# Substitutions in a minibinder against RsfS

The binder covers a surface of the ribosomal silencing factor RsfS from Anaplasma marginale where exposed β-strands meet neighboring helices and loops. It is a helical minibinder of 64 residues.

Target sequence: MFGGFSVPGYTELKDSVVAVLDEHSASDIVVLDVAGRCQLTEHMIIASGNSSTHVKSLVEHIKKKVSKSGKVLVEGLRDGNWVVISMEGVIVHIFRPEVRSYYRLEELWSHSSRESAQCAGA

Starting binder: NISIDRIMEAIREAGGSFRRAIEGLQEVLREIEEEQLDPRERELLKAVAEGYINMYRILLRLQQ

Backbone model:
């Protein structure tokens, strides 16, 4: 029976990123399966680092862990307060906690709300 | 009444379109400039709206 969901390799990549975040003491790790709601990715990971230095360290550990899995794009959106890491099938958002509470990004992706954000592109 | 809720509303109204999200957030930025706000609140709201605009620009680039 064919299930028609996420590519198995992307699930493994997502799990690897979550493991790095957990190992390096990131907090409030949330994983969202956004396949079917987003054309750009299958997994979105949101986590917090307790300082700008901690956020940067988390980013570097993720980059090192996933460097063999293909192209990785890193963009700082607010000077160490919010960083986006894009890789095939996985997008990671790392915030300082106070910034995270203001942006409320995960509310856009609530799977139980018809008001959930989508990445349709159009 | 400008708040984070207004920013979230503009994003939801875009219906998943990155360009419409940017357009809606640019309108919110204009509203922020015109609203009578505490200076700290104004700077926060501008930063949040601009951060989301930057995120959607990245998403557009990833799409092509």
């Amino acid at each position: 029976m064919f299930g028609g969901f996420s590519v198995p390799g992307y699930t493994e990549l997502k799990d690897s990123v979550v493991a790095v975040l957990d190992e390096h003491s990131a907090s409030d790790i949330v994983v969202l399966d956004v396949a079917g709601r987003c054309q750009l990715t299958e997994h979105m990971i949101i986590a917090s680092g307790n300082s700008s230095t901690h956020v940067k360290s988390l980013v570097e550990h993720i980059k090192k862990k996933v460097s063999k899995s293909g192209k990785v794009l890193v963009e700082g959106l607010r000077d160490g307060n919010w960083v986006v890491i894009s890789m095939e099938g996985v997008i990671v958002h790392i915030f300082r906690p106070e910034v995270r509470s203001y942006y409320r990004l995960e509310e856009l992706w609530s799977h139980s709300s018809r008001e959930s954000a989508q990445c349709a592109g159009a | 009444n400008i708040s984070i809720d207004r920013i979230m509303e503009a994003i939801r109204e875009a219906g998943g379109s990155f360009r419409r999200a940017i357009e809606g957030l640019q309108e919110v930025l204009r509203e922020i400039e015109e609203e009578q706000l505490d200076p700290r609140e104004r700077e926060l709201l501008k930063a949040v709206a601009e951060g989301y605009i930057n995120m959607y620009r990245i998403l557009l680039r990833l799409q092509q």

The binder's third helix initially makes most of the contacts, lying against the target's Trp82, His93, Tyr102 and Tyr103 and forming a salt bridge with its Glu75. The first helix meets the target's Arg104 and Leu108. All structures and outcomes here are model predictions that have not been checked by experiment.

Each step makes one substitution in the running best, initially the starting binder, and is compared with it.

## Step 1: Ser17Asp

The binder's Ser17, in the loop after the first helix, hydrogen-bonds to the backbone of the target's Ala122. With aspartate here, the design is predicted to bind far better and becomes the running best.

Asp17 has no persistent target contact, but the binder shifts: its Leu44, Leu45 and Ala47 gain contacts with the target's Glu98, Tyr102 and Asn81, respectively. The benefit may come from this repositioning, although the contacts do not show what causes it.

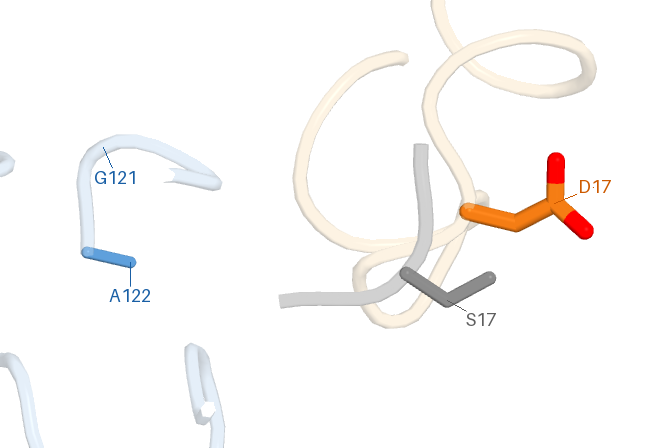
Ser17Asp beside target Gly121 and Ala122, with the old side chain gray, the new one orange and target residues blue. Only one of the repeated predictions is pictured each time, with dashes for its possible hydrogen bonds; a bond that most other predictions lack is treated as absent in the text.

## Step 2: Leu44Arg

Leu44, in the binder's third helix, rests against the target's Glu98 and Tyr102. The predicted effect of arginine is strongly negative.

Arg44 retains only Tyr102 and forms no salt bridge with Glu98. The binder moves, and its Leu45 and Ala47 lose contacts. A compact hydrophobic side chain probably seats this part of the helix better than a long charged one.

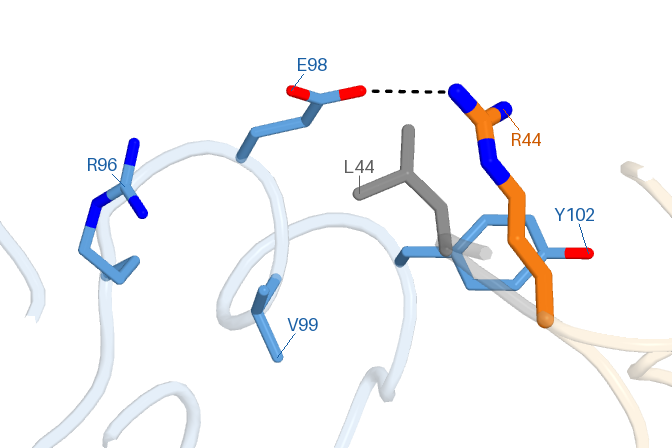
Leu44Arg with target Arg96, Glu98, Val99 and Tyr102.

## Step 3: Leu44Ser

The same leucine, packed against target Glu98 and Tyr102, now becomes a small polar residue. This variant is far inferior by the score.

The binder adopts a different pose, in which Ser44 only grazes the target's Arg104. Together with the arginine result, this suggests that leucine's nonpolar bulk helps fix the binder's orientation.

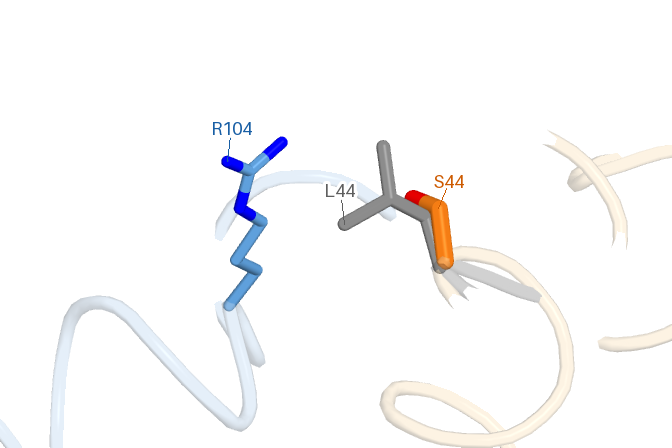
Leu44Ser near target Arg104, with the old binder superimposed on the new pose.

## Step 4: Arg57Asn

Arg57, in the binder's third helix, has no lasting target contact at this stage. The asparagine variant is predicted to bind much worse.

Asn57 makes no such contact either, yet the binder slides and gives up the contacts gained in step 1. Asparagine is a poor helix former and removes a positive charge near the target's Glu75; either could contribute.

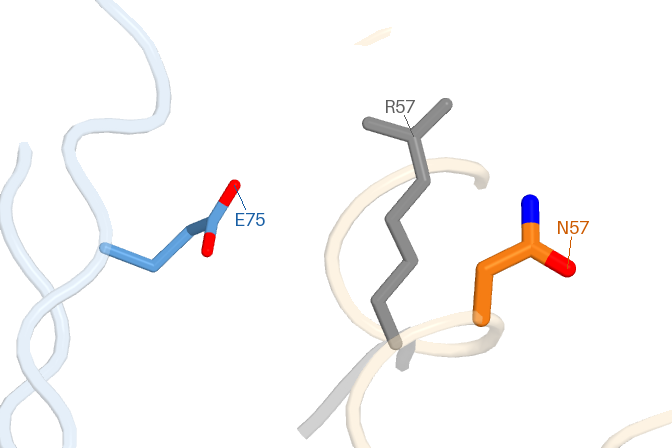
Arg57Asn near target Glu75.

## Step 5: Ile58Arg

The binder's Ile58 lies against Glu75 and Val84 on the target's strands. Arginine has a large negative predicted effect.

The model cannot place this variant with confidence, so its contacts are unknown. Probably the site needs close nonpolar packing and cannot accommodate a long charged side chain, even with a glutamate nearby.

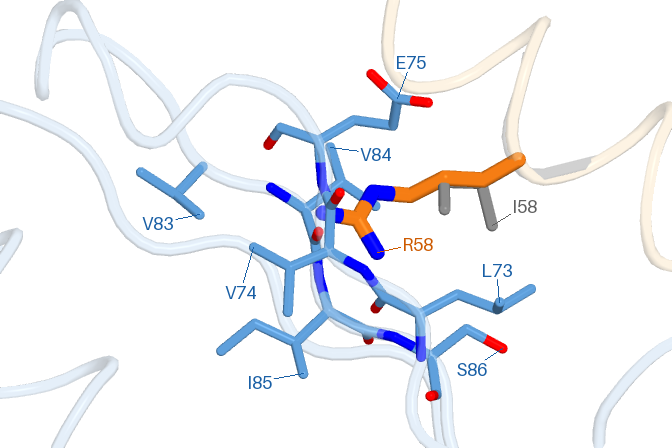
Ile58Arg superimposed on the earlier pose, with target residues including Leu73, Glu75, Val84 and Ser86.

## Step 6: Met8Ile

Met8, in the binder's first helix, contacts the target's Leu108. By the score, isoleucine is greatly inferior.

Ile8 merely brushes target Tyr103, Arg104 and Leu108, and the pose shifts, again losing the contacts from step 1. Both residues are hydrophobic, so shape is the likely issue: β-branched isoleucine lacks methionine's flexible reach.

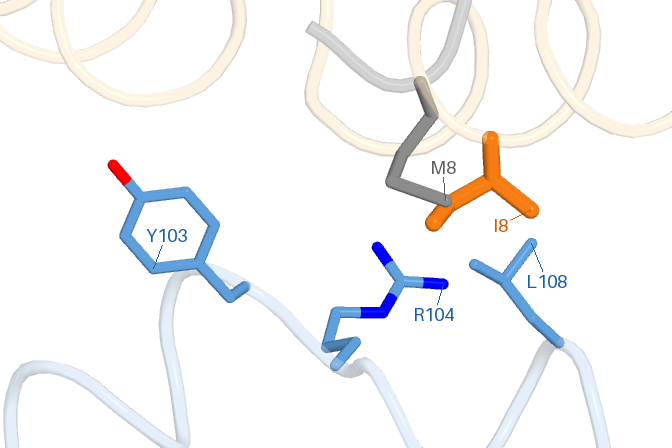
Met8Ile with target Tyr103, Arg104 and Leu108.

## Step 7: Ile4Thr

Near the start of the first helix, the binder's Ile4 makes only glancing contact with target Tyr102 and Arg104. The threonine variant is predicted to bind better and is carried forward.

Thr4 settles against Tyr102. The binder's Met8 also reaches target Arg104, and its Tyr52 hydrogen-bonds to the backbone of target Arg104 and Leu105. A smaller, more polar residue may let this edge of the interface fit more closely.

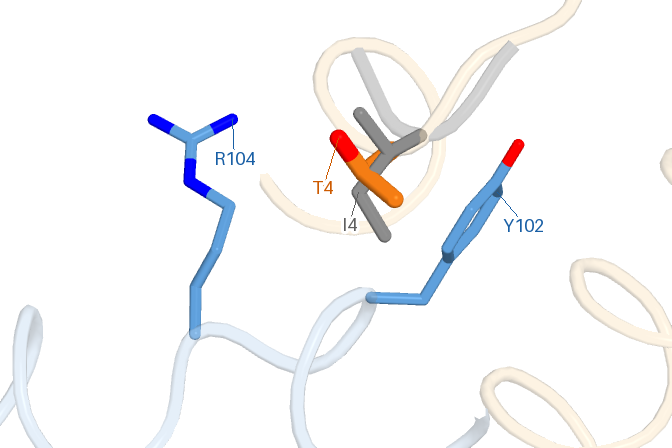
Ile4Thr with target Tyr102 and Arg104.

## Step 8: Met55Ser

Met55 extends from the binder's third helix to the target's His93 and Leu105. For serine, the predicted effect is negative.

Ser55 scarcely reaches target Val84, His93 and Ala122, and the binder's Tyr52 and Tyr56 each lose a hydrogen bond to the target backbone. The short side chain probably leaves unfilled space in the middle of the interface.

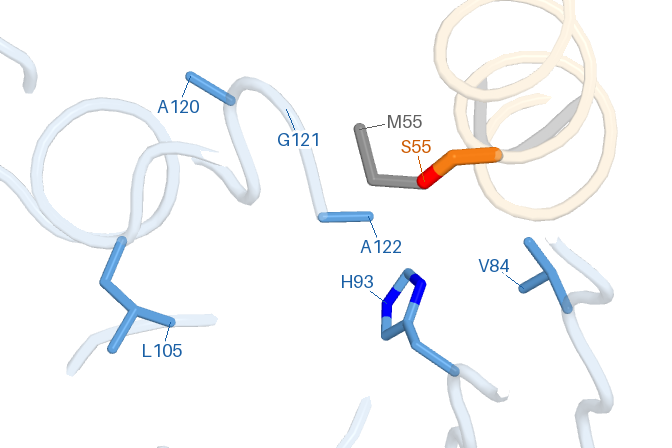
Met55Ser among target residues including Val84, His93, Leu105 and Ala122.

## Step 9: Gly16Ser

The binder's loop residue Gly16 has no consistent contact with the target. With serine, the design is predicted to bind far worse.

Ser16 finds no steady partner, while the binder shifts and its Tyr56 loses contact with target Ala120. Glycine allows backbone angles that other residues disfavor, and this loop may depend on them.

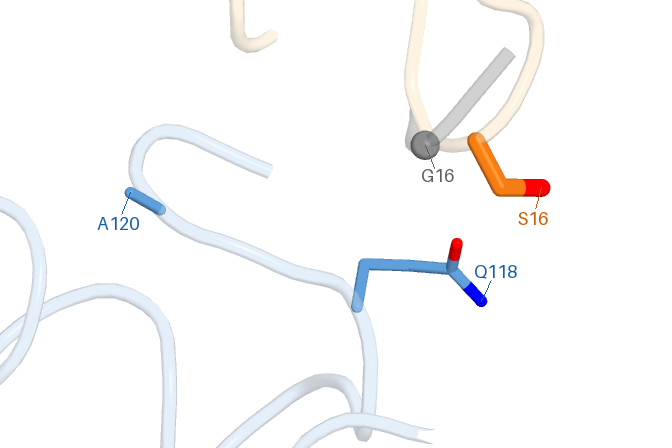
Gly16Ser near target Gln118 and Ala120.

## Step 10: Gly51Val

Gly51, within the binder's third helix, lightly touches the target's Trp82 and Val84. Valine proves far inferior by the score.

No reliable pose emerges. The helix probably passes so close to the target's strands here that a branched side chain would push the surfaces apart.

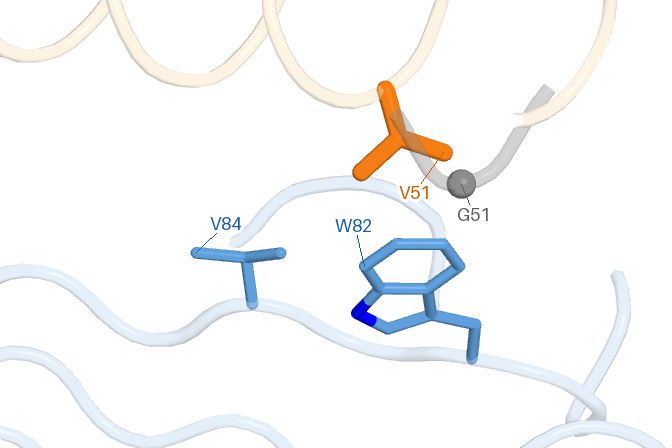
Gly51Val with target Trp82 and Val84.

## Step 11: Leu62Gly

Near the binder's C-terminus, Leu62 nestles against the target's Leu40 and Ile91. The predicted effect of glycine is large and negative.

Gly62 makes no sustained target contact. The substitution strips away hydrophobic packing and may also fray the end of the helix.

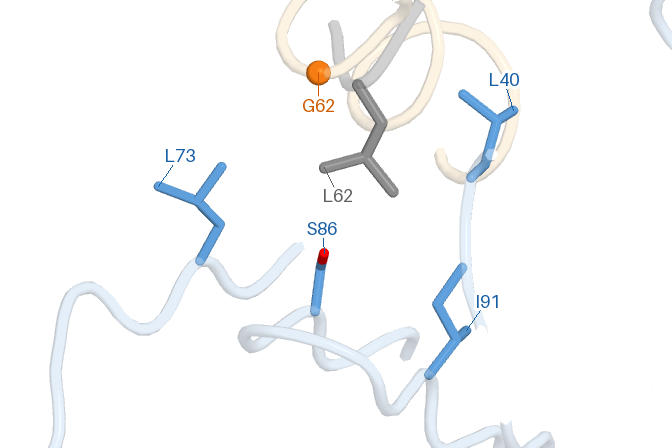
Leu62Gly with target Leu40, Leu73, Ser86 and Ile91.

## Step 12: Tyr52Phe

The binder's Tyr52 lies against target Trp82 and Leu108 and hydrogen-bonds to the backbone of target Arg104 and Leu105. Phenylalanine is superior by the score, and this design becomes the running best.

Phe52 gives up those hydrogen bonds and packs against Trp82, Leu105 and Leu108. The binder's Asn54 gains a hydrogen bond to the Trp82 backbone, its Arg57 reaches target Glu75, and its Met8 trades target Arg104 and Leu108 for Tyr103. The salt bridge from binder Asp5 to Arg104 disappears. This hydrophobic site apparently suits a plain ring better than one carrying a hydroxyl.

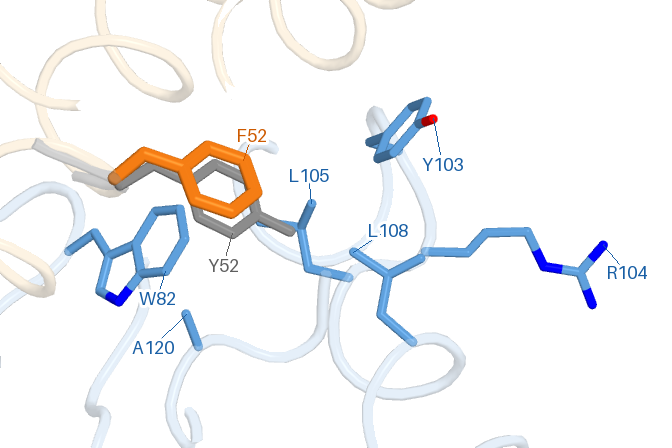
Tyr52Phe with target residues including Trp82, Arg104, Leu105 and Leu108.

## Step 13: Leu59Phe

The binder's Leu59 contacts target Leu40, Cys119 and Ala120. Phenylalanine leaves predicted binding essentially unchanged, so leucine stays.

Phe59 keeps those partners and adds the target's Ile91. The site seems to have room for either hydrophobic residue, and the added contact brings no evident gain.

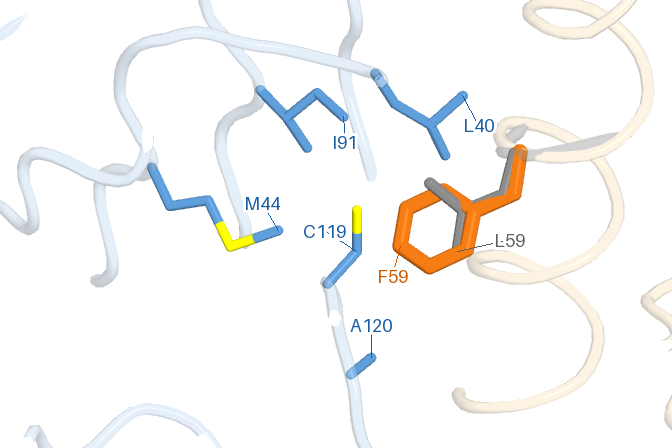
Leu59Phe with target Leu40, Met44, Ile91, Cys119 and Ala120.

## Step 14: Tyr56Val

Tyr56, on the binder's third helix, leans on the target's Ala120. The valine variant is predicted to bind worse.

Val56 holds no steady target contact. It is probably too short to reach the target's C-terminal tail, and it is also less suited to a helix.

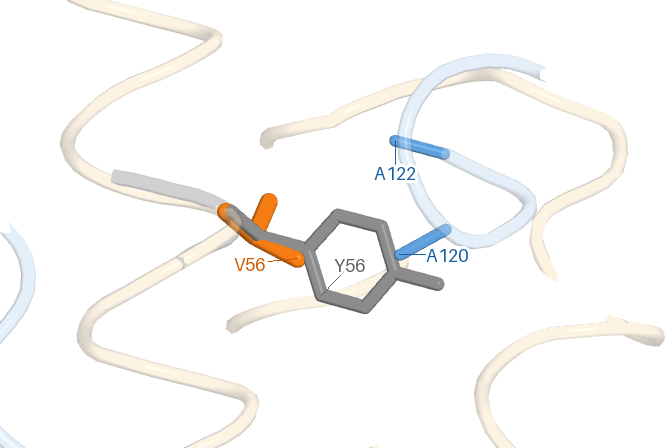
Tyr56Val near target Ala120 and Ala122.

## Step 15: Arg57Lys

In the running best, the binder's Arg57 now rests against target Glu75. The predicted effect of lysine is neutral, and arginine is retained.

Lys57 preserves that contact. Unlike asparagine, lysine shares arginine's positive charge, long reach and comfort in a helix, which may explain why it is tolerated.

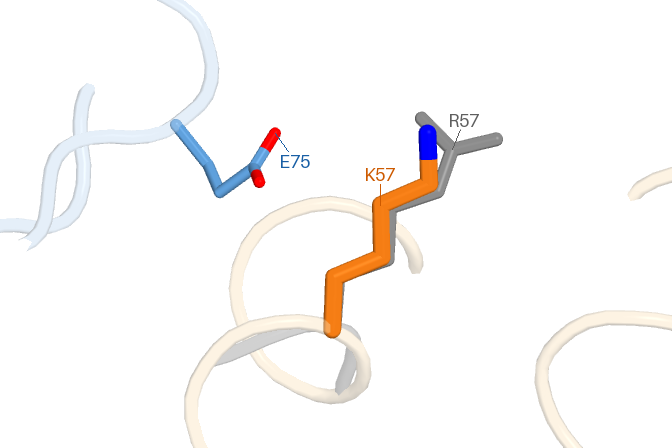
Arg57Lys beside target Glu75.

## Step 16: Gly51Ile

The binder's Gly51 still just skims the target's Trp82. With isoleucine, predicted binding is much worse.

As with valine, the model finds no dependable placement. The two results point to a lack of room, although neither tests a small side chain such as alanine.

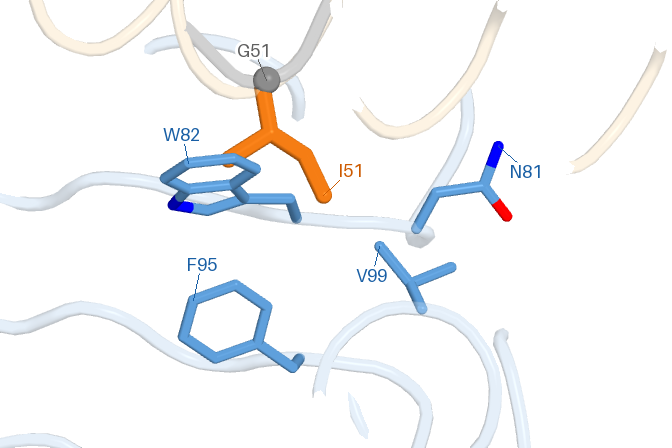
Gly51Ile superimposed on the earlier pose, with target Asn81, Trp82, Phe95 and Val99.

## Step 17: Leu45Arg

The binder's Leu45 now has only marginal contact with target Tyr102. Arginine is about equal by the score and is not adopted.

Arg45 hydrogen-bonds to Tyr102, and the binder's Thr4 gains a backbone hydrogen bond to target Tyr103, but the salt bridge between binder Glu43 and target Arg96 is lost. These changes may offset one another at what looks like a tolerant rim position.

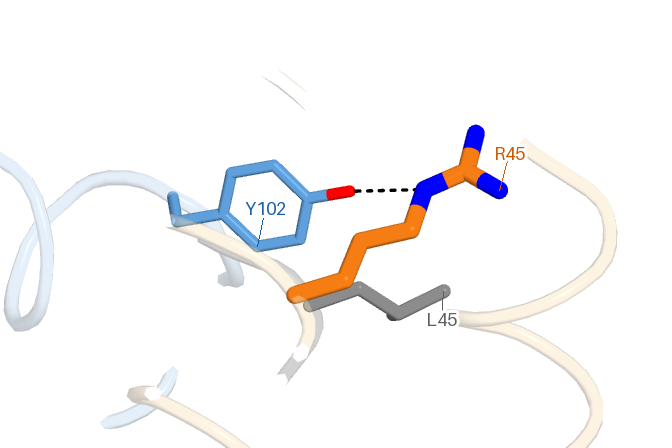
Leu45Arg beside target Tyr102.

## The resulting design

The best design overall is Ile4Thr/Ser17Asp/Tyr52Phe. It is predicted to bind far better than the starting binder, and its interface is modelled with confidence.

Final binder: NISTDRIMEAIREAGGDFRRAIEGLQEVLREIEEEQLDPRERELLKAVAEGFINMYRILLRLQQ

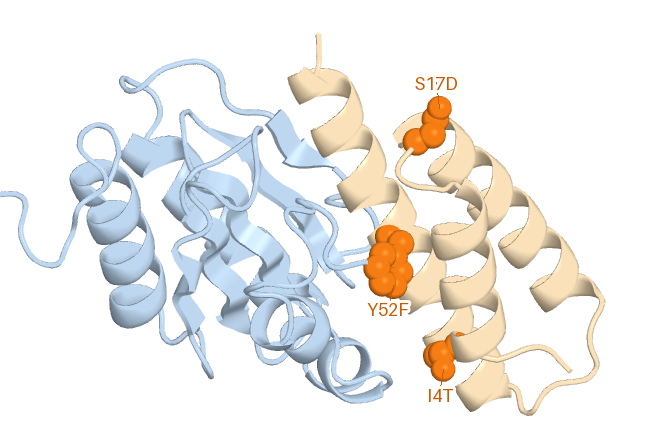
The final complex, with the target pale blue, the binder pale orange and the side chains that differ from the start as orange spheres.

## What this target wants from a binder

The predictions favor a helix laid closely across the target's strands and anchored by hydrophobic side chains. Binder Leu44 covers target Glu98 and Tyr102, Phe52 fits among target Trp82, Leu105 and Leu108, and Met55 reaches target His93. Farther along, binder Ile58 covers the strands around target Val84, while Leu59 (or phenylalanine) and Leu62 meet target Leu40. Binder Tyr56 supplies the reach to target Ala120.

Around this core, the predictions favor arginine or lysine at binder position 57, facing target Glu75, which also forms a salt bridge with binder Arg61. They prefer threonine at binder position 4, flexible methionine at 8, and glycine followed by aspartate in the loop at 16 and 17, although that loop has no steady target contact.

The changes to avoid are branched side chains at binder position 51, arginine at 44 or 58, asparagine at 57, and shortening of the anchors at 44, 55, 56 and 62. An added contact or hydrogen bond does not by itself improve predicted binding; the fit of the whole helix appears to matter more.